# Designing a minibinder against an NTE family protein from Fodinibius

Target sequence: MAEQNRKIALVLSGGGAKGAFQVGVLDIFCERGYEFDVVSGVSVGALNGAMIATRQFTELQKLWRTIRKEDILRSHSLGEVIKQFVLYKIGIADPPRGLNNLTPLKRLLSNHLFGKEVRIPFHFGFVPLESGHYVNATIRREGHRIDEDDILRILASSAIPFQFEPVDFYDQTLVDGGIRHISPIAQVLPYNPDEIVILPTKPLDGRQEEAEVNDILQIGKRSIDVMLDEIFIEDIQRFVQINRLVGQASRQGVTLKKPDNTLYRHINATIVAPTQILGDSLDFGEGVLQDRYDRGQQRAREVLKRSGANNEITF

Starting binder sequence: SVTEEEVDLLFGYFYASVEGWGRRASRRLRRRGEDEAIPDVLELVARMRERLSRQQERVKRLVRS

Here is the predicted structure of the unmutated complex.
């Protein structure tokens, strides 16, 4: 009897340079023969997800070994921030656009993704300020090759408000989708996966990093990161709670309905989160990235040892 | 080392940024004759300001201690 072909979804959170943890996890999953059929990503998770969707995992590993902060962003100095704000307050300058510029990341995305063929559905998202509504962007594998518009939309998924300048896209101003409390988990559910693999970059207990920074710009950047990361952790916790209730109901022969009258379906889930805080999302130090990668590998091995013993959700 | 005044300056910069985005988006909507969408833009700006305000208070508590 032929083995059944399992459909596996991958969900990748944001977290800037903490995305190295995700690549470490994925190395072990690939070693264990995992193949993903759909991927959803937020911010750095959209970069990692795009590389998975275009079958470039080896290149993704190489990227994270050499990536530096200047490959992602160009920061305004404290002096530039003060000058821009003062000039704005006295009516001379336009309002400031954000602490950092993403032109380096646009270049990096173009170099790795332009012209590449998408092999599985890839979901990501952004918010056009002119509509205020989340856009669930999808790039499908129907022989599609990533073009410049796709690059700009993927870049917009990383344009965290205040931290980064918005992305201009035709007559729209695009920002990161996290401001609308969007669930990247929900993006993969319509595919009816047999398993969903979720890779957060923060511990699931909601622990916050204690920030004793002496640099006001670092405090600002971190405050924005905390604001957005809390939303994703809450999304995972809600998914776990609902999935457990659905599993209990199903074992008792009860079927639960969504508000749109479609049925809830129990999904086997594997969540690979760090057990300790990974640190600053903008710390691209070589030793730091390597440590995050190694911790990702270790966590993946630990979680995968337990997956066969728990038929519902594995941590 | 970091003072409450510096925190207020930084968050003032963030408030100015979100107000600027709102004005630019509203201007684009007016040019397109889509004025009915402007209240939604302003609500989004208000939500972002509220989130910033909560973070500003959190940071100010941190620097007081």

All structures and binding effects here are computed rather than measured, so they may be mistaken.

## The rim and the middle of helix 1

Problem: The first mutant makes R31->K and L62->Y in the starting binder, our initial baseline. R31 forms a salt bridge with target D171, while L62 grazes target A211. What do these substitutions do?

Solution: Predicted affinity hardly moves, and the baseline stays. Neither new residue holds a steady contact, and binder R28 also loses its bridge to D171, suggesting that these rim contacts contribute little.

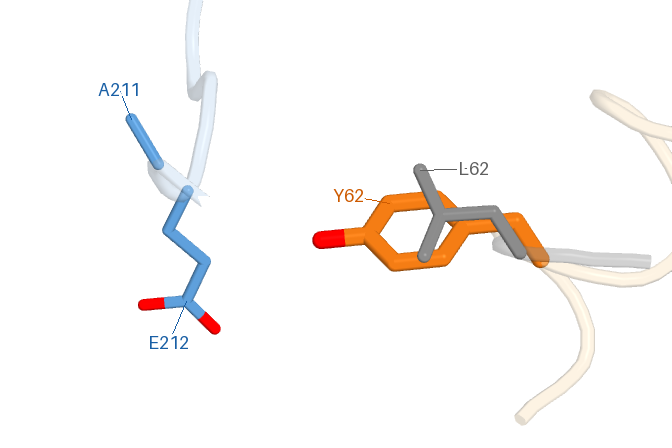
Binder L62->Y near target A211 and E212, with the old side chain gray, the new one orange and target residues blue. Each close-up shows one of several predicted models, with close polar atoms joined by dashes; the description keeps to bonds found in a majority of the models.

Problem: Binder S17 hydrogen-bonds to the backbone of target P96, and binder W21 lies against target R97, L129, P161, F162 and P166. What follows from S17->A with W21->Y?

Solution: The modelled interaction gets stronger, making this mutant the baseline. A17 rests on P96, while Y21 gives up P161 but hydrogen-bonds to the R97 backbone. Elsewhere, binder D40 and E43 gain polar links to target H133 and R180. Either substitution could be responsible.

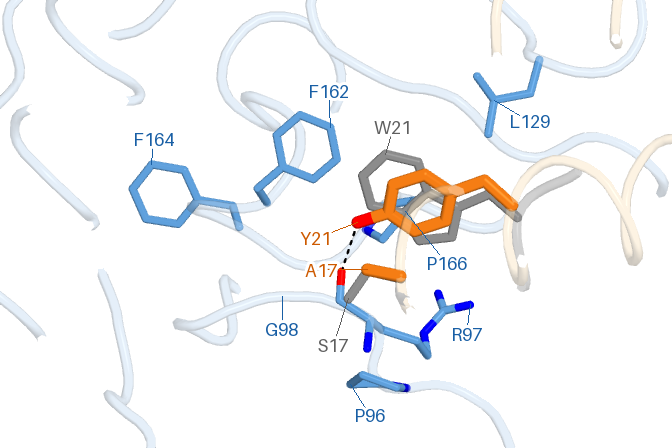
Binder W21->Y and S17->A among target P96, R97, L129, F162 and P166.

Problem: Binder A17 now touches target P96, and binder L29 touches target E130. How do A17->V and L29->M fare?

Solution: Computed binding is about level, so neither is kept. V17 additionally reaches target R97 and F162, and M29 stays on E130, but binder Y21 loses its hold on R97. Gains and losses may cancel.

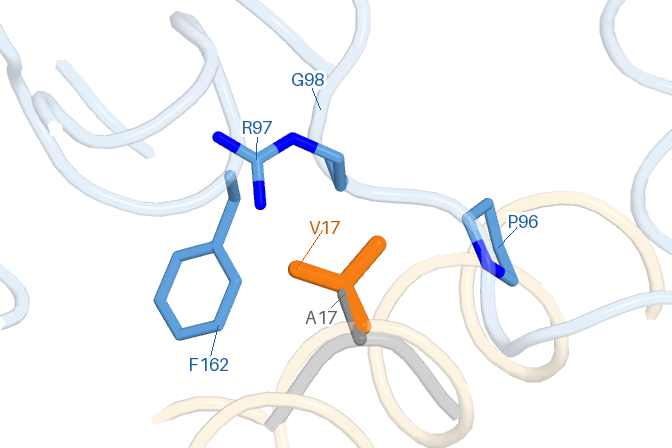
Binder A17->V beside target P96, R97 and F162.

Problem: Binder Y13 nestles among target V81, F85, P96 and L99, hydrogen-bonding to Q84 and the G98 backbone. Binder Y21 bonds to the target's R97 backbone. What happens with Y13->F and Y21->W?

Solution: Predicted affinity falls, and the baseline stands. F13 retains most of the packing but neither hydrogen bond, whereas W21 still bonds to R97. The missing hydroxyl at 13 is a plausible cause, though the return to tryptophan may also cost something.

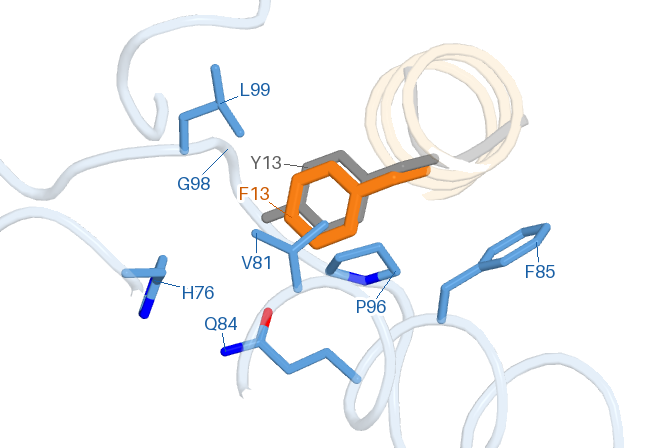
Binder Y13->F among target V81, Q84, F85, G98 and L99.

Problem: Besides its backbone bond, binder Y21 presses against target R97, L129, F162 and P166. What does Y21->F do alone?

Solution: This substitution is expected to hurt, so tyrosine stays. F21 touches the same four residues but cannot make the side-chain hydrogen bond. Since only the hydroxyl is removed, its bond to the R97 backbone probably matters.

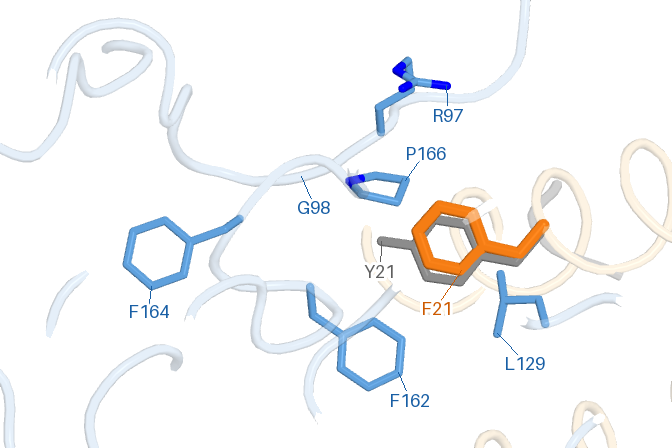
Binder Y21->F beside target R97, L129, F162 and P166.

## Toward the binder's termini

Problem: Late in helix 2, binder R58 only brushes target V226. Does R58->N make a difference?

Solution: The modelled interaction is much the same, and the baseline is retained. N58 finds no lasting partner, as fits a peripheral position. Elsewhere, binder R31 gains a salt bridge and E43 loses one.

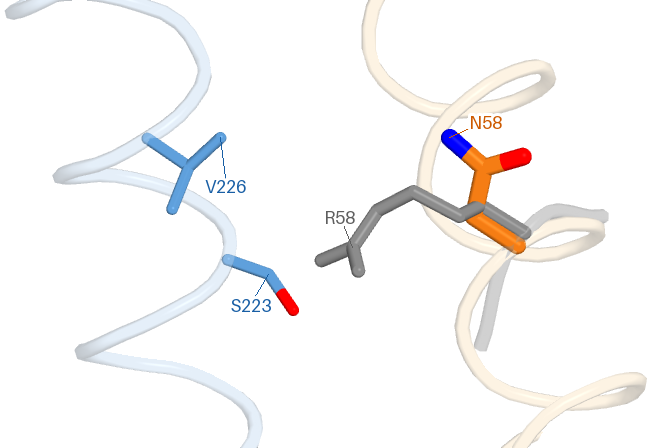
Binder R58->N near target S223 and V226.

Problem: Consider Y13->R with R58->Q. The tyrosine occupies the target pocket around V81, F85 and L99, and R58 skims target V226. Where does this mutant land?

Solution: Computed binding goes down sharply, and both substitutions are discarded. The binder can no longer be placed reliably, so there are no new contacts to read. Given that position 58 tolerates asparagine, the likelier cause is replacing an aromatic ring with a charge in a largely hydrophobic pocket.

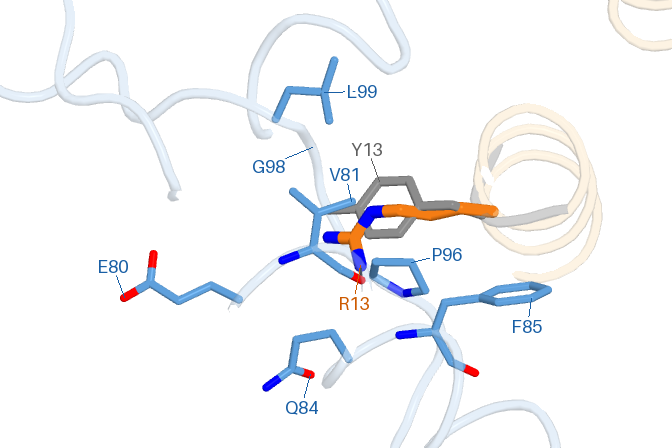
Binder Y13->R with target V81, Q84, F85 and L99.

Problem: In helix 1, binder L10 leans on target I216, and binder G20 scarcely meets target P95. What comes of L10->Y and G20->Y?

Solution: Predicted affinity falls steeply, leaving the baseline in place. Y10 contacts target L99, I216, L217 and G220, and Y20 touches P95 and hydrogen-bonds to target D94. Yet binder V2 loses target I216, and binder L9 loses target I82 and F85. One or both rings may wedge the helix away from its seat.

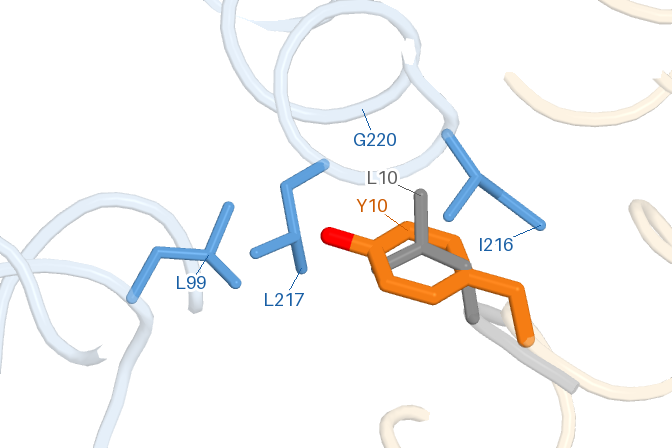
Binder L10->Y among target L99, I216, L217 and G220.

Problem: Binder V7 makes only glancing contact with target I216. What is the effect of V7->I?

Solution: It is expected to make little difference and is not adopted. I7 still only grazes I216, so the extra carbon seems to find nothing to fill.

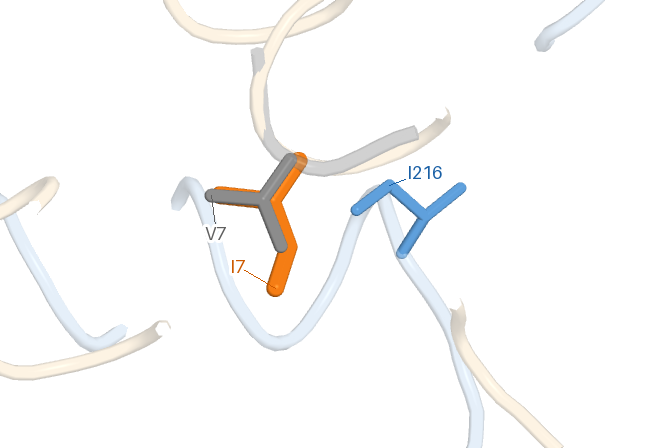
Binder V7->I near target I216.

## The acidic patch and the face of helix 2

Problem: Binder R28 forms a salt bridge with target E130, hydrogen-bonds to T173 and touches D171. Binder L10 sits on target I216. How does R28->Y with L10->V compare?

Solution: The modelled interaction gets weaker, and the mutant is dropped. Y28 touches E130 and D171 without the polar bonds, and V10 still meets I216. Binder R32 loses its D171 salt bridge, and binder Y13 loses target F85. Either a smaller side chain at 10 or a rigid ring at 28 might unsettle these neighbours.

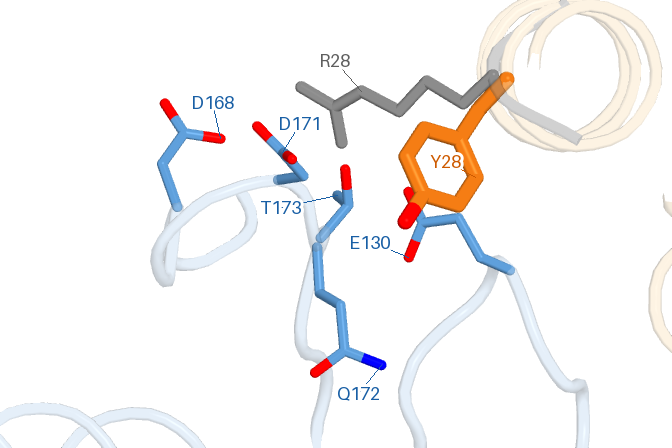
Binder R28->Y beside target E130, D168, D171 and T173.

Problem: Binder R23 hydrogen-bonds to target Y88, while binder L44, in helix 2, contacts target L129 and I179. What about R23->N with L44->I?

Solution: Computed binding holds roughly steady, and the baseline carries on. N23 has no stable contact, and I44 shifts to target G132. Neither original contact pattern appears essential.

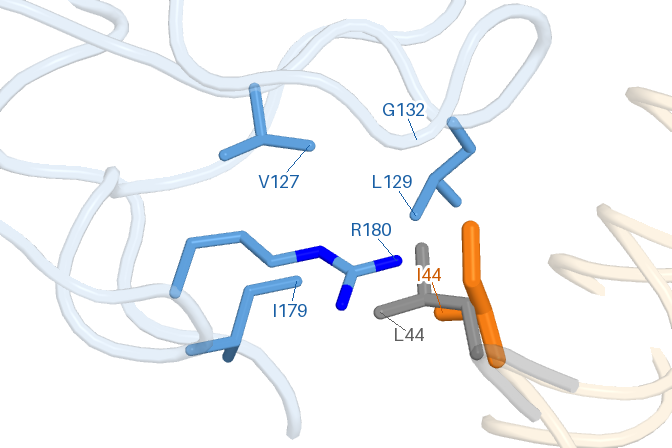
Binder L44->I near target L129, G132 and I179.

Problem: Also in helix 2, binder R47 lies close to target R180. What does R47->W bring?

Solution: Predicted affinity rises, and W47 joins the baseline. Its ring settles against target I179 and I231. The gain probably reflects relief of repulsion between two positive charges, new hydrophobic packing, or both.

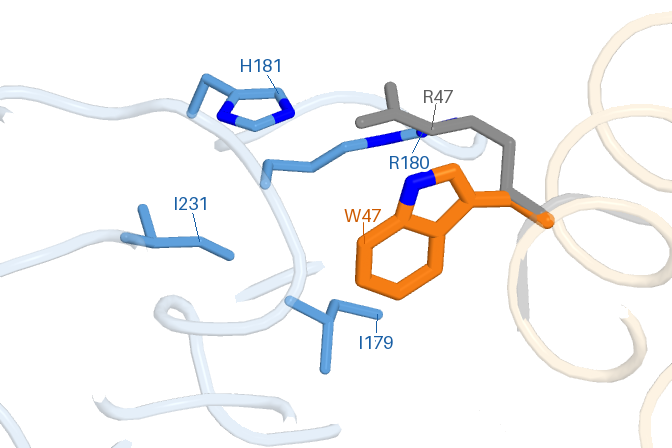
Binder R47->W beside target I179, R180 and I231.

Problem: Binder V18 touches target F162. Binder R51 lies along target M227, bonds to its backbone and forms a salt bridge with target E230. What results from V18->A and R51->Q?

Solution: Computed binding goes up, and both are carried forward. A18 keeps the F162 contact, which binder A17 now shares, while Q51 stays on M227 without either polar bond. A smaller residue at 18 may let the helix sit closer, but the contacts do not establish which substitution helps.

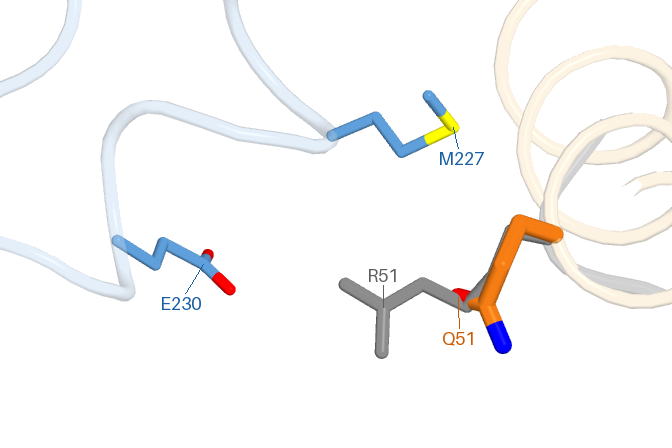
Binder R51->Q near target M227 and E230.

Problem: In this baseline, binder R28 forms salt bridges with target E130, D168 and D171 and hydrogen-bonds to T173 and the Q172 backbone. Binder A37 just reaches E130. What do R28->M and A37->E do?

Solution: Predicted affinity is essentially unchanged, and neither is adopted. M28 rests against E130 and D171, and E37 remains marginal. Binder L9 gains contact with target F85, and binder R24 bonds to T173. These gains may compensate, or the salt bridges may be worth little once the cost of shedding water is paid.

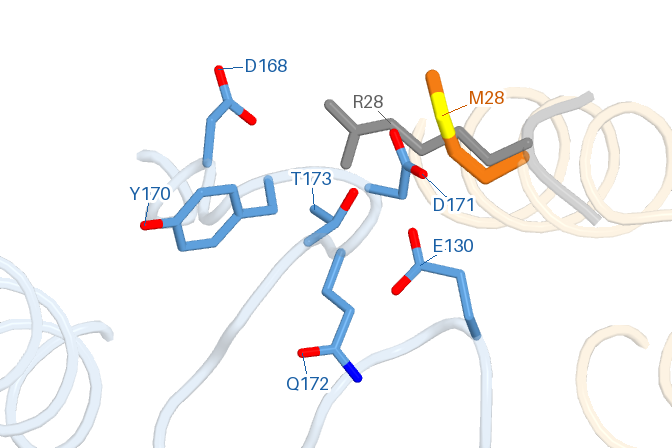
Binder R28->M among target E130, D168, D171 and T173.

## The whole interface

The best design carries S17->A, V18->A, W21->Y, R47->W and R51->Q, and its predicted binding is far stronger than that of the start.

Final binder sequence: SVTEEEVDLLFGYFYAAAEGYGRRASRRLRRRGEDEAIPDVLELVAWMREQLSRQQERVKRLVRS

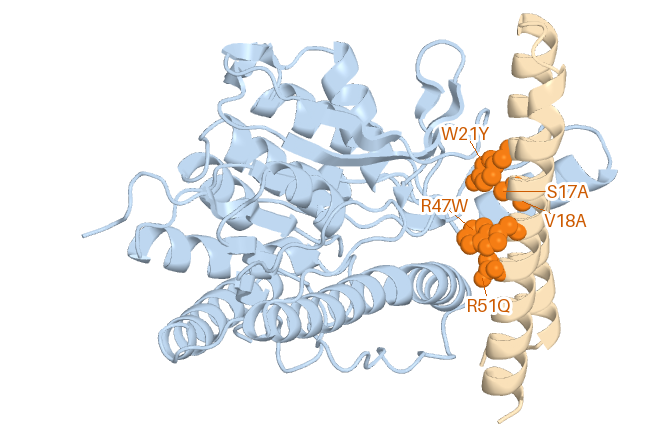
The final complex, with the target pale blue, the binder pale orange and side chains that differ from the start as orange spheres.

The predictions favor tyrosines at binder positions 13 and 21, each combining ring packing with a hydrogen bond to the target backbone, at G98 and R97 respectively. The evidence for the hydroxyl is cleanest at 21. Between them, alanines at 17 and 18 suit target P96 and F162, although these, like glutamine at 51, arrive only in paired substitutions. Binder F14, M48 and L52, never varied, complete the hydrophobic cover of F162. At binder position 47, near target I179 and R180, tryptophan is preferred to arginine.

The predictions are more forgiving at binder positions 7, 23, 31, 58 and 62, and even the salt bridges of R28 appear replaceable. They argue against removing the hydroxyl at 21 and, on the less certain evidence of paired substitutions, against phenylalanine or especially arginine at 13, tyrosines at 10 and 20, and valine at 10 with tyrosine at 28.